Mutating a minibinder against a BON domain-containing protein

The target, a BON domain-containing protein from unclassified Elusimicrobiota: MFKTRRILSALLLAGLALTAACTRNVQDEDLSDPAVKARIEAQLRGLPDLDMRYVSVDVNSGTATISGIVSTREQQRTIDRVARRTRGVEQVLNNLLIQE

The starting binder: SLKDELSPAEQAQMFRDFRKALKETERAIKELAGSKFSAEQRRTFRYLKKMARVFRSLVKKGNPKNLDLLDLMREQIQKLIKRL

Here is the predicted structure of the unmutated complex.
């Protein structure tokens, strides 16, 4: 009886430690507005033919507002998709204008 | 980039000029409201109002990284007004 209780206690403590470690890894990720903005901007710089001088990104409490001018509707759609997929973005307000 | 080419004082002057351009744009939109427009002119006027709203937001933020964008938007606003 006493040996069985010690084994069960050790397994429960080990399980709690693993859960805490997973939670810490999620909590260590920087989801602050400046960090999320930087992630969006880094991903947009990877897009071909996009001139970042004409695009402004702002993040506030998980809401990304993207403003500026792009050359095509395809660029507008691609930027919207990239922003929505960025970790820490809960909502996208798309204020991109298409210059024709 | 204009941010990299201009002194802080020159940047501040450009933002004063952008604020003046914004006021002129908003006045022009108000005067054009109620005009009899063709279908094409109505689309152009709607686009002008969208451009002015974004321009206002970026001017109010005052971020020098947006100087090139703001200069482009000022030029586009002038072109749109001329078409009406």
């Amino acid at each position: 009886m006493f040996k069985t209780r010690r084994i069960l206690s050790a397994l429960l403590l080990a399980g709690l430690a693993l859960t805490a470690a997973c939670t810490r890894n999620v909590q260590d990720e920087d989801l602050s507005d400046p960090a999320v903005k930087a992630r969006i901007e880094a991903q947009l710089r990877g897009l071909p033919d996009l001139d970042m001088r004409y695009v402004s990104v702002d993040v506030n409490s998980g809401t990304a507002t993207i403003s500026g001018i792009v050359s095509t509707r395809e660029q507008q759609r691609t930027i919207d998709r990239v922003a929505r997929r960025t970790r820490g973005v809960e909502q996208v307000l798309n204020n991109l204008l298409i210059q024709e | 980039s204009l941010k990299d080419e201009l002194s802080p004082a020159e940047q501040a002057q450009m933002f004063r000029d952008f604020r003046k351009a914004l006021k002129e744009t908003e006045r022009a939109i108000k005067e054009l409201a109620g005009s009899k427009f063709s279908a094409e002119q109505r689309r152009t006027f709607r686009y002008l109002k969208k451009m002015a709203r974004v321009f206002r937001s970026l001017v109010k933020k005052g971020n020098p990284k947006n100087l090139d964008l703001l200069d482009l938007m000022r030029e586009q606003i002038q072109k749109l007004i001329k078409r009406l």

The target's site consists mainly of strands and loops, spanning Arg53 to Asp58, Ser67 to Ile69 and Asn95 to Glu100, with Lys37 on a helix. The binder meets it with its second and third helices and the loop between them. All structures and binding effects here are computed predictions, not measurements. Each design is built on and compared with the baseline, the best design so far.

Q: Is L58I predicted to damage the interface?

A: Yes, binding likely suffers badly. The binder's Leu58, in helix 2, only grazes the target's Ser56 and Ser67, yet the mutant has no reliable placement. Isoleucine branches next to the backbone and may fit this spot less well.

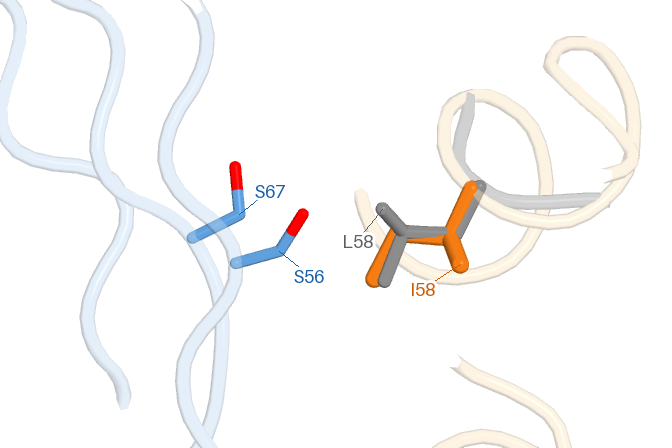
L58I, overlaid on the baseline pose near target Ser56 and Ser67, with the old side chain gray, the new one orange and target residues blue. In every panel, a dashed line is a polar contact in that particular model; the text counts only contacts that most of the models share.

Q: What binding outcome is expected for M51V with L72P?

A: Likely far worse than the baseline. The binder's Met51 in helix 2 rests on target Leu97, and its Leu72 in helix 3 on target Tyr54 and Ile69. No dependable complex emerges. Valine shortens the reach and proline disrupts helices, so either could be responsible.

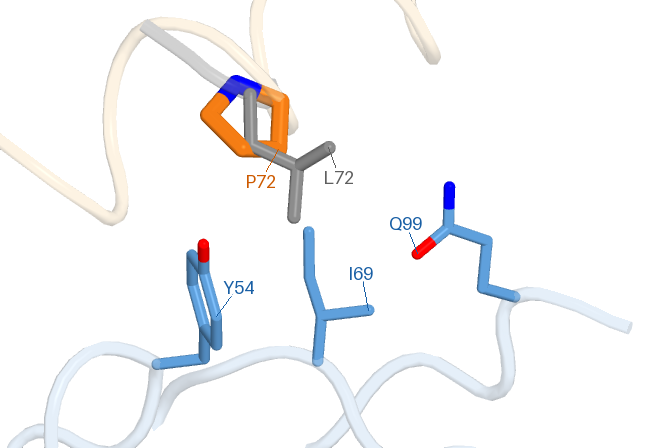
L72P with target Tyr54, Ile69 and Gln99.

Q: Does Q41E with L72Y lose predicted affinity?

A: Yes, a great deal. The binder's Gln41, in helix 2, has no lasting contact with the target, whereas Leu72 lies against target Tyr54 and Ile69. The mutant's position is uncertain. Tyrosine's bulk is a plausible cause, but this pair cannot exclude the added charge.

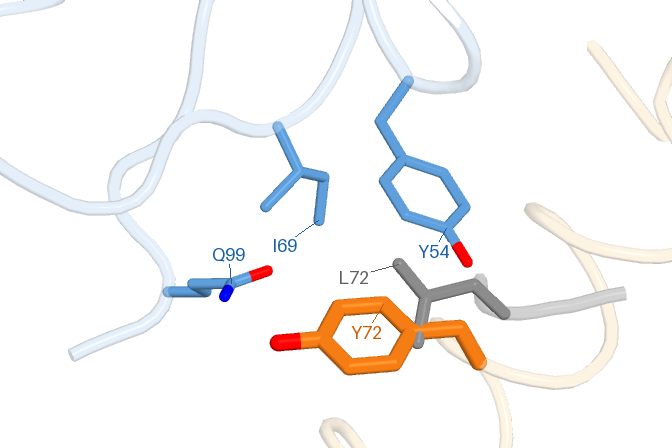
L72Y with target Tyr54, Ile69 and Gln99.

Q: Is Y47V with L69I expected to gain affinity?

A: No, predicted affinity falls. The binder's Tyr47, in helix 2, lies on target Leu97 and hydrogen-bonds to the backbone of Ile98; valine does neither. At binder position 69, in helix 3, isoleucine keeps target Tyr54 but trades Gly68 and Ile69 for Val55 and Ser56. Binder Lys50, Val54 and Leu58 gain packing on target Leu97, Asn95 and Ser67, respectively, which apparently does not compensate.

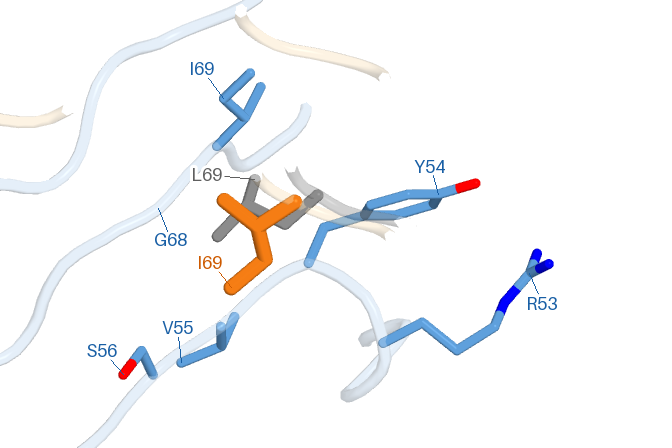
L69I with target Tyr54, Val55, Ser56, Gly68 and Ile69.

Q: Is N66S with L69V modelled to bind more tightly or more loosely?

A: Much more loosely. The binder's loop residue Asn66 brushes target Ser56, while Leu69 sits against target Tyr54, Gly68 and Ile69. Both replacements are smaller and may fall short of their partners. No convincing arrangement is found, and their effects cannot be separated.

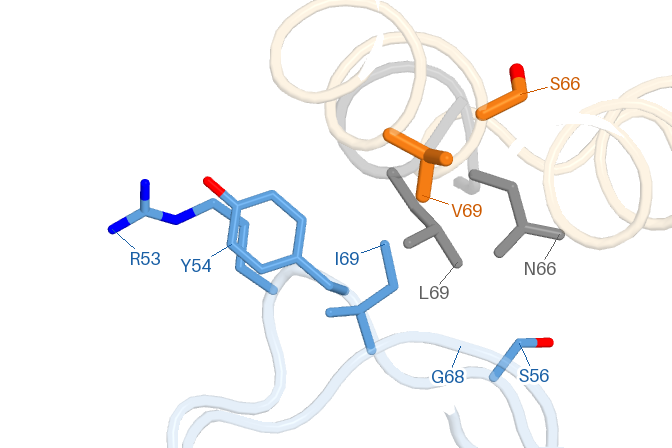
L69V and N66S with target Tyr54, Ser56, Gly68 and Ile69.

Q: Is L72Y alone predicted to harm the interface?

A: Yes, severely. Even with binder Gln41 intact, replacing Leu72 leaves no trustworthy complex, so Q41E is not needed to explain the earlier loss. The hydrophobic contact with target Tyr54 and Ile69 seems to suit leucine better than a larger ring with a polar tip.

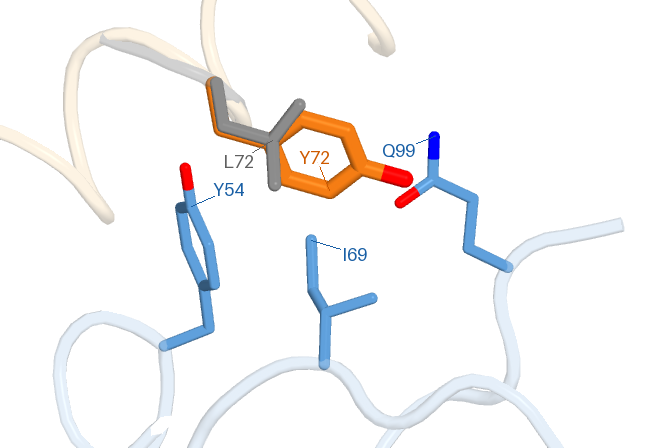
L72Y, overlaid on the baseline pose near target Tyr54, Ile69 and Gln99.

Q: How is K65R expected to compare with the baseline?

A: Binding is likely much impaired. The binder's Lys65, in the loop, forms a salt bridge with target Glu41 and lies near the like charge of target Lys37. Arginine keeps the charge, yet cannot be placed reliably. Its broader tip may sit poorly beside Lys37, though the contacts do not settle this.

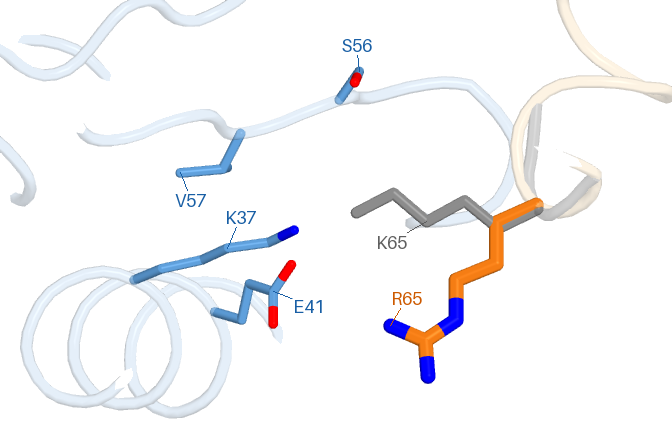
K65R, overlaid on the baseline pose near target Lys37 and Glu41.

Q: Does N66I cost predicted affinity?

A: Yes, affinity is expected to drop. Isoleucine loses Asn66's light touch on target Ser56, and the binder shifts. Binder Lys50 gains a hydrogen bond to the backbone of target Leu96 and packing on Leu97, and binder Val54 meets target Asn95. However, binder Lys65 leaves target Glu41 and Lys37, and binder Asp68 leaves target Arg53. A polar residue at 66 may help hold this end in position.

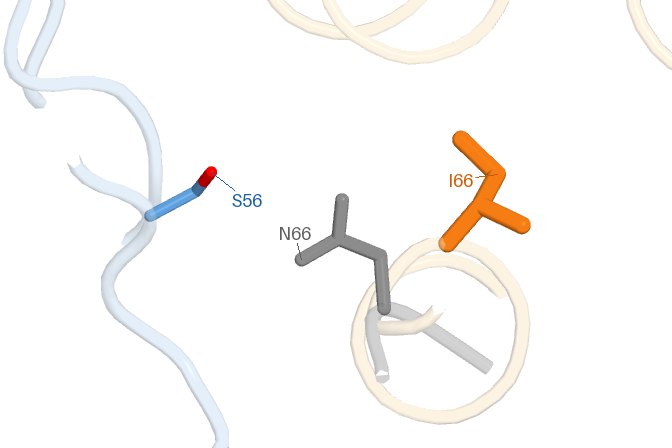
N66I with target Ser56.

Q: Does D68E raise predicted affinity?

A: Yes, greatly, and it becomes the baseline. Binder residue 68, in helix 3, presses against target Arg53 both before and after, while binder Leu58 now settles onto target Ser67. Glutamate keeps a negative charge near the arginine, and its extra length may let the binder seat better, although the contacts change little for so large a gain.

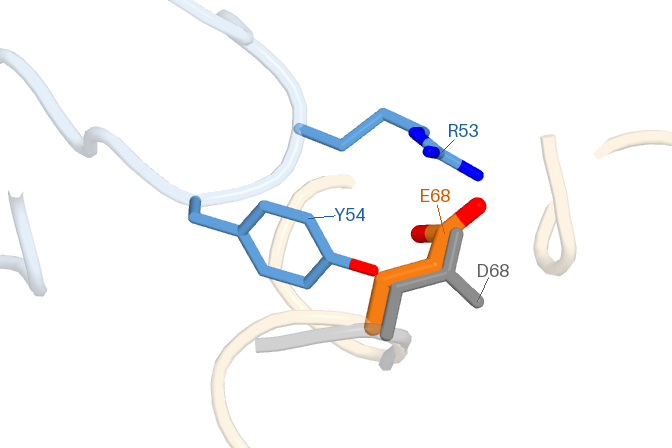
D68E with target Arg53 and Tyr54.

Q: With Glu68 in place, is L72Y expected to tighten or loosen binding?

A: It is expected to loosen it sharply. Binder Leu72 still lies against target Tyr54 and Ile69 in this baseline, and tyrosine again leaves the complex uncertain. The change one helical turn away does not appear to make room for the ring.

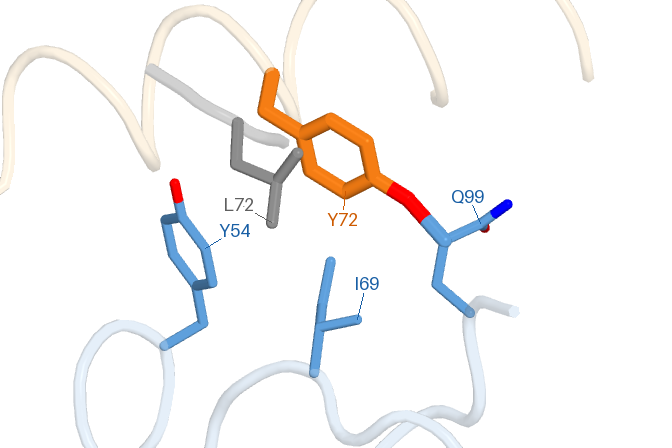
L72Y with target Tyr54, Ile69 and Gln99.

Q: Is Y47I with N66H predicted to damage the interface?

A: Yes, binding likely suffers greatly. In the baseline, binder Asn66 hydrogen-bonds to target Ser56, and binder Tyr47 touches target Leu97 and bonds to the Ile98 backbone. Isoleucine has no hydroxyl to offer, and histidine presents its polar atoms differently. No credible placement results, and either mutation could account for it.

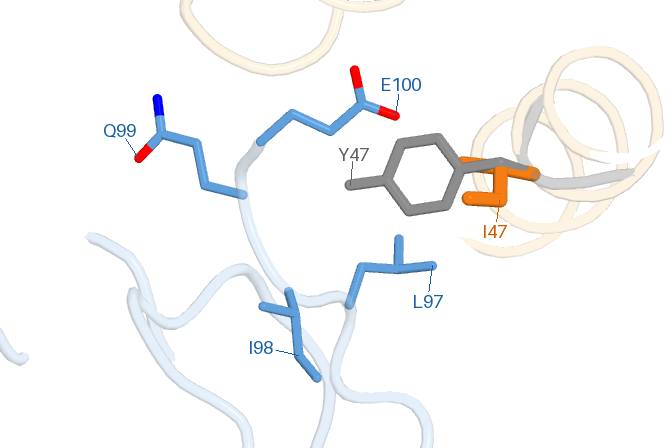
Y47I, overlaid on the baseline pose near target Leu97, Ile98 and Glu100.

Q: What binding outcome is expected for E68D with L80I?

A: Likely improved, and this design becomes the baseline. The restored binder Asp68 contacts target Tyr54 as well as Arg53, and binder Lys50 gains a hydrogen bond to the backbone of target Leu96. Binder position 80, in helix 3, has no steady target contact with either side chain.

This step alone cannot divide the credit. However, the design differs from the start only by L80I and is predicted to bind far better than the start, which isolates a benefit of Ile80. It may act indirectly, perhaps through how the binder's helices sit together.

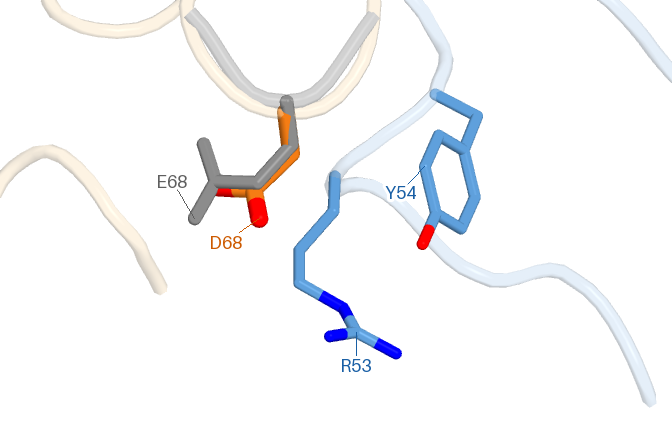
E68D with target Arg53 and Tyr54.

Q: Does V54I with L72W lose predicted affinity?

A: Yes, heavily. The binder's Val54, in helix 2, touches target Leu97, and its Leu72 touches target Tyr54 and Ile69. Both mutations add bulk, and no reliable complex is found. Crowding by tryptophan would agree with the tyrosine results, but V54I may contribute.

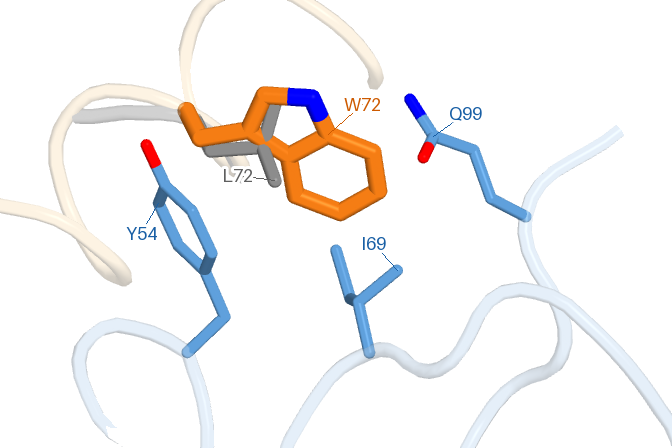
L72W, overlaid on the baseline pose near target Tyr54, Ile69 and Gln99.

Q: Is K65P expected to gain affinity?

A: No, predicted affinity drops steeply. In this baseline, binder Lys65 remains near target Lys37 without the salt bridge to Glu41. Proline removes the like charge, yet the binder's position becomes uncertain, perhaps because the loop is constrained. Since arginine also fares poorly, charge alone does not explain this position.

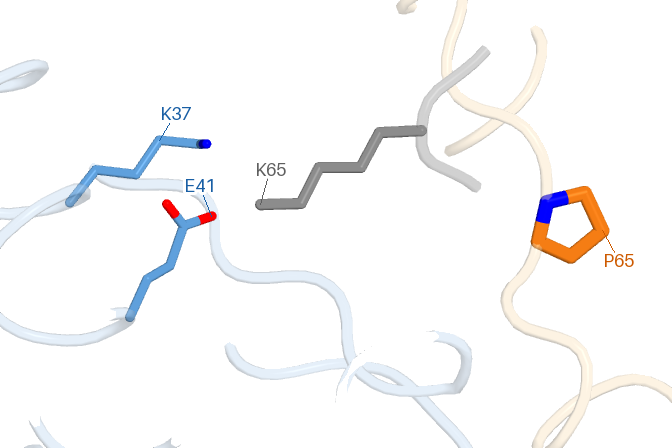
K65P, overlaid on the baseline pose near target Lys37 and Glu41.

Q: Is L69F modelled to bind more tightly or more loosely?

A: Far more loosely. Binder Leu69 fits against target Tyr54, Gly68 and Ile69, and phenylalanine yields no convincing arrangement. Both are hydrophobic, so the rigid ring is probably the wrong size or shape for the space over the glycine.

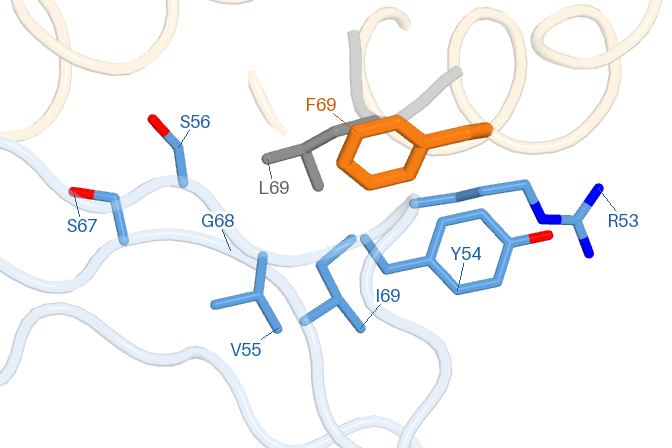
L69F with target Tyr54, Gly68 and Ile69.

Q: Is L58Y with D68W predicted to harm the interface?

A: Yes, severely. Binder Leu58 rests on target Ser67, and binder Asp68 on target Arg53 and Tyr54. The mutant, which cannot be placed dependably, puts large rings at both contacts and removes the negative charge beside the arginine. Crowding, the lost charge or both may be responsible.

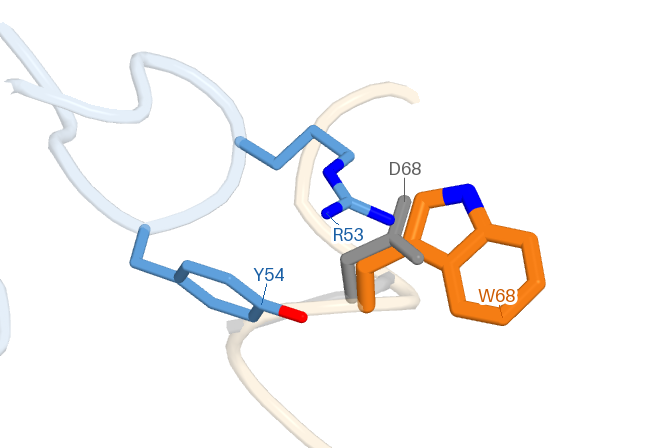
D68W, overlaid on the baseline pose near target Arg53 and Tyr54.

Q: How is D68Q expected to compare with the baseline?

A: Binding is likely much impaired. Glutamine still touches target Arg53 but loses Asp68's contact with Tyr54, and binder Tyr47 loses its packing on target Glu100. Glutamine resembles the previously favorable glutamate in size but is neutral. This suggests that negative charge near Arg53 matters, even though the modelled contact is packing rather than a salt bridge.

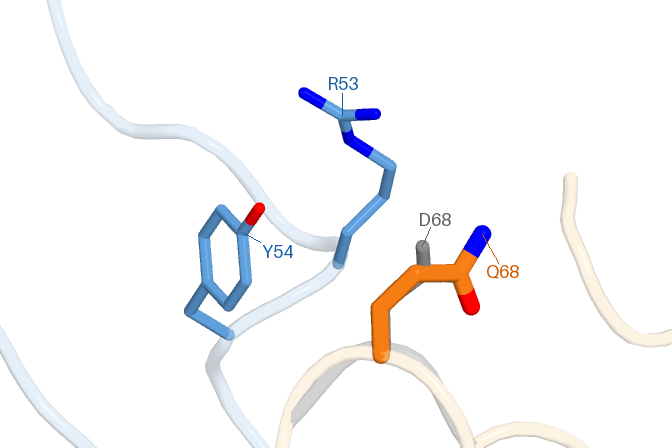
D68Q with target Arg53 and Tyr54.

Q: Does L69A cost predicted affinity?

A: Yes, a large amount. Alanine removes most of the binder side chain that meets target Tyr54, Gly68 and Ile69, and no trustworthy complex remains. It probably leaves a gap. With phenylalanine also unfavorable, this spot appears to need leucine's particular size and shape.

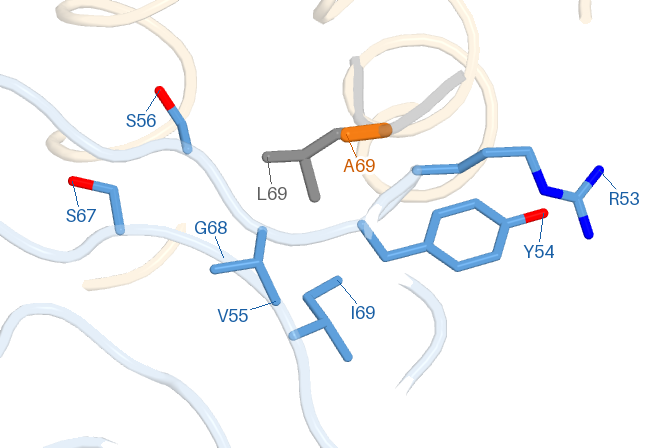
L69A, overlaid on the baseline pose near target Tyr54, Gly68 and Ile69.

Q: Does L58H raise predicted affinity?

A: No, it reduces it greatly. Where binder Leu58 rests on target Ser67, histidine only skims Ser56, Asp58 and Ser67. The binder shifts, and its Asn66 loses the hydrogen bond to target Ser56. As with isoleucine, a poorer shape match seems the likely cause, even among these polar neighbors.

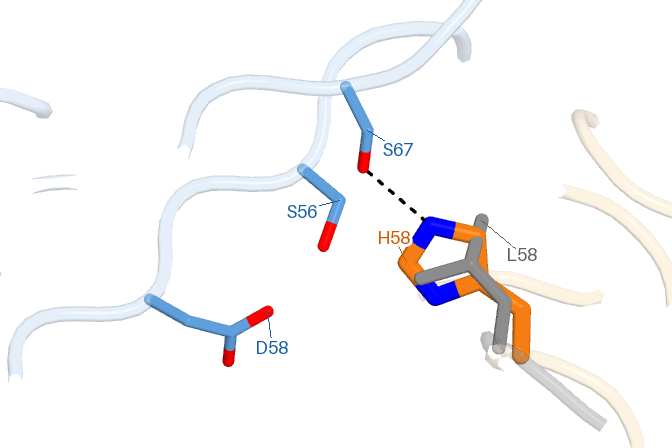
L58H with target Ser56, Asp58 and Ser67.

The best design overall is the starting binder with L80I alone, since D68E is later reversed. Its interface is confidently modelled, and it is predicted to bind far better than the start.

Its sequence: SLKDELSPAEQAQMFRDFRKALKETERAIKELAGSKFSAEQRRTFRYLKKMARVFRSLVKKGNPKNLDLLDLMREQIQKIIKRL

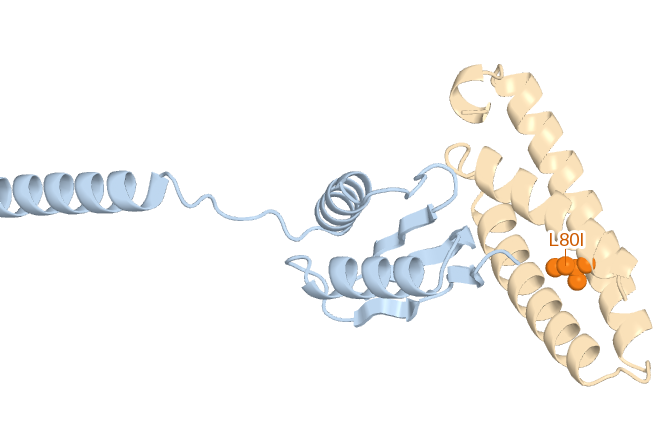
The final complex, with the target pale blue, the binder pale orange and the side chain that differs from the start as orange spheres.

The predictions favor a binder that covers two hydrophobic patches. Leucines at binder positions 69 and 72 suit the patch around target Tyr54 and Ile69. Binder Tyr47, Lys50, Met51 and Val54 surround target Leu97, with Tyr47 and Lys50 also hydrogen-bonding to the backbone of Ile98 and Leu96, respectively. Tyr47, Met51 and Val54 are changed only in paired mutations, so their individual importance is less certain.

Around these patches, the predictions favor binder Leu58 against target Ser67, Asn66 bonding to target Ser56, an acidic residue at 68 beside target Arg53, lysine at 65, and isoleucine at 80, which makes no steady target contact. Binder Lys61 and Arg83 add salt bridges to target Asp58 and Glu100, though neither is tested. The predictions argue against rings at 58, 69 or 72, smaller side chains at 69, a neutral residue at 68, and proline in the loop at 65. Even conservative swaps such as L58I and K65R are expected to be costly.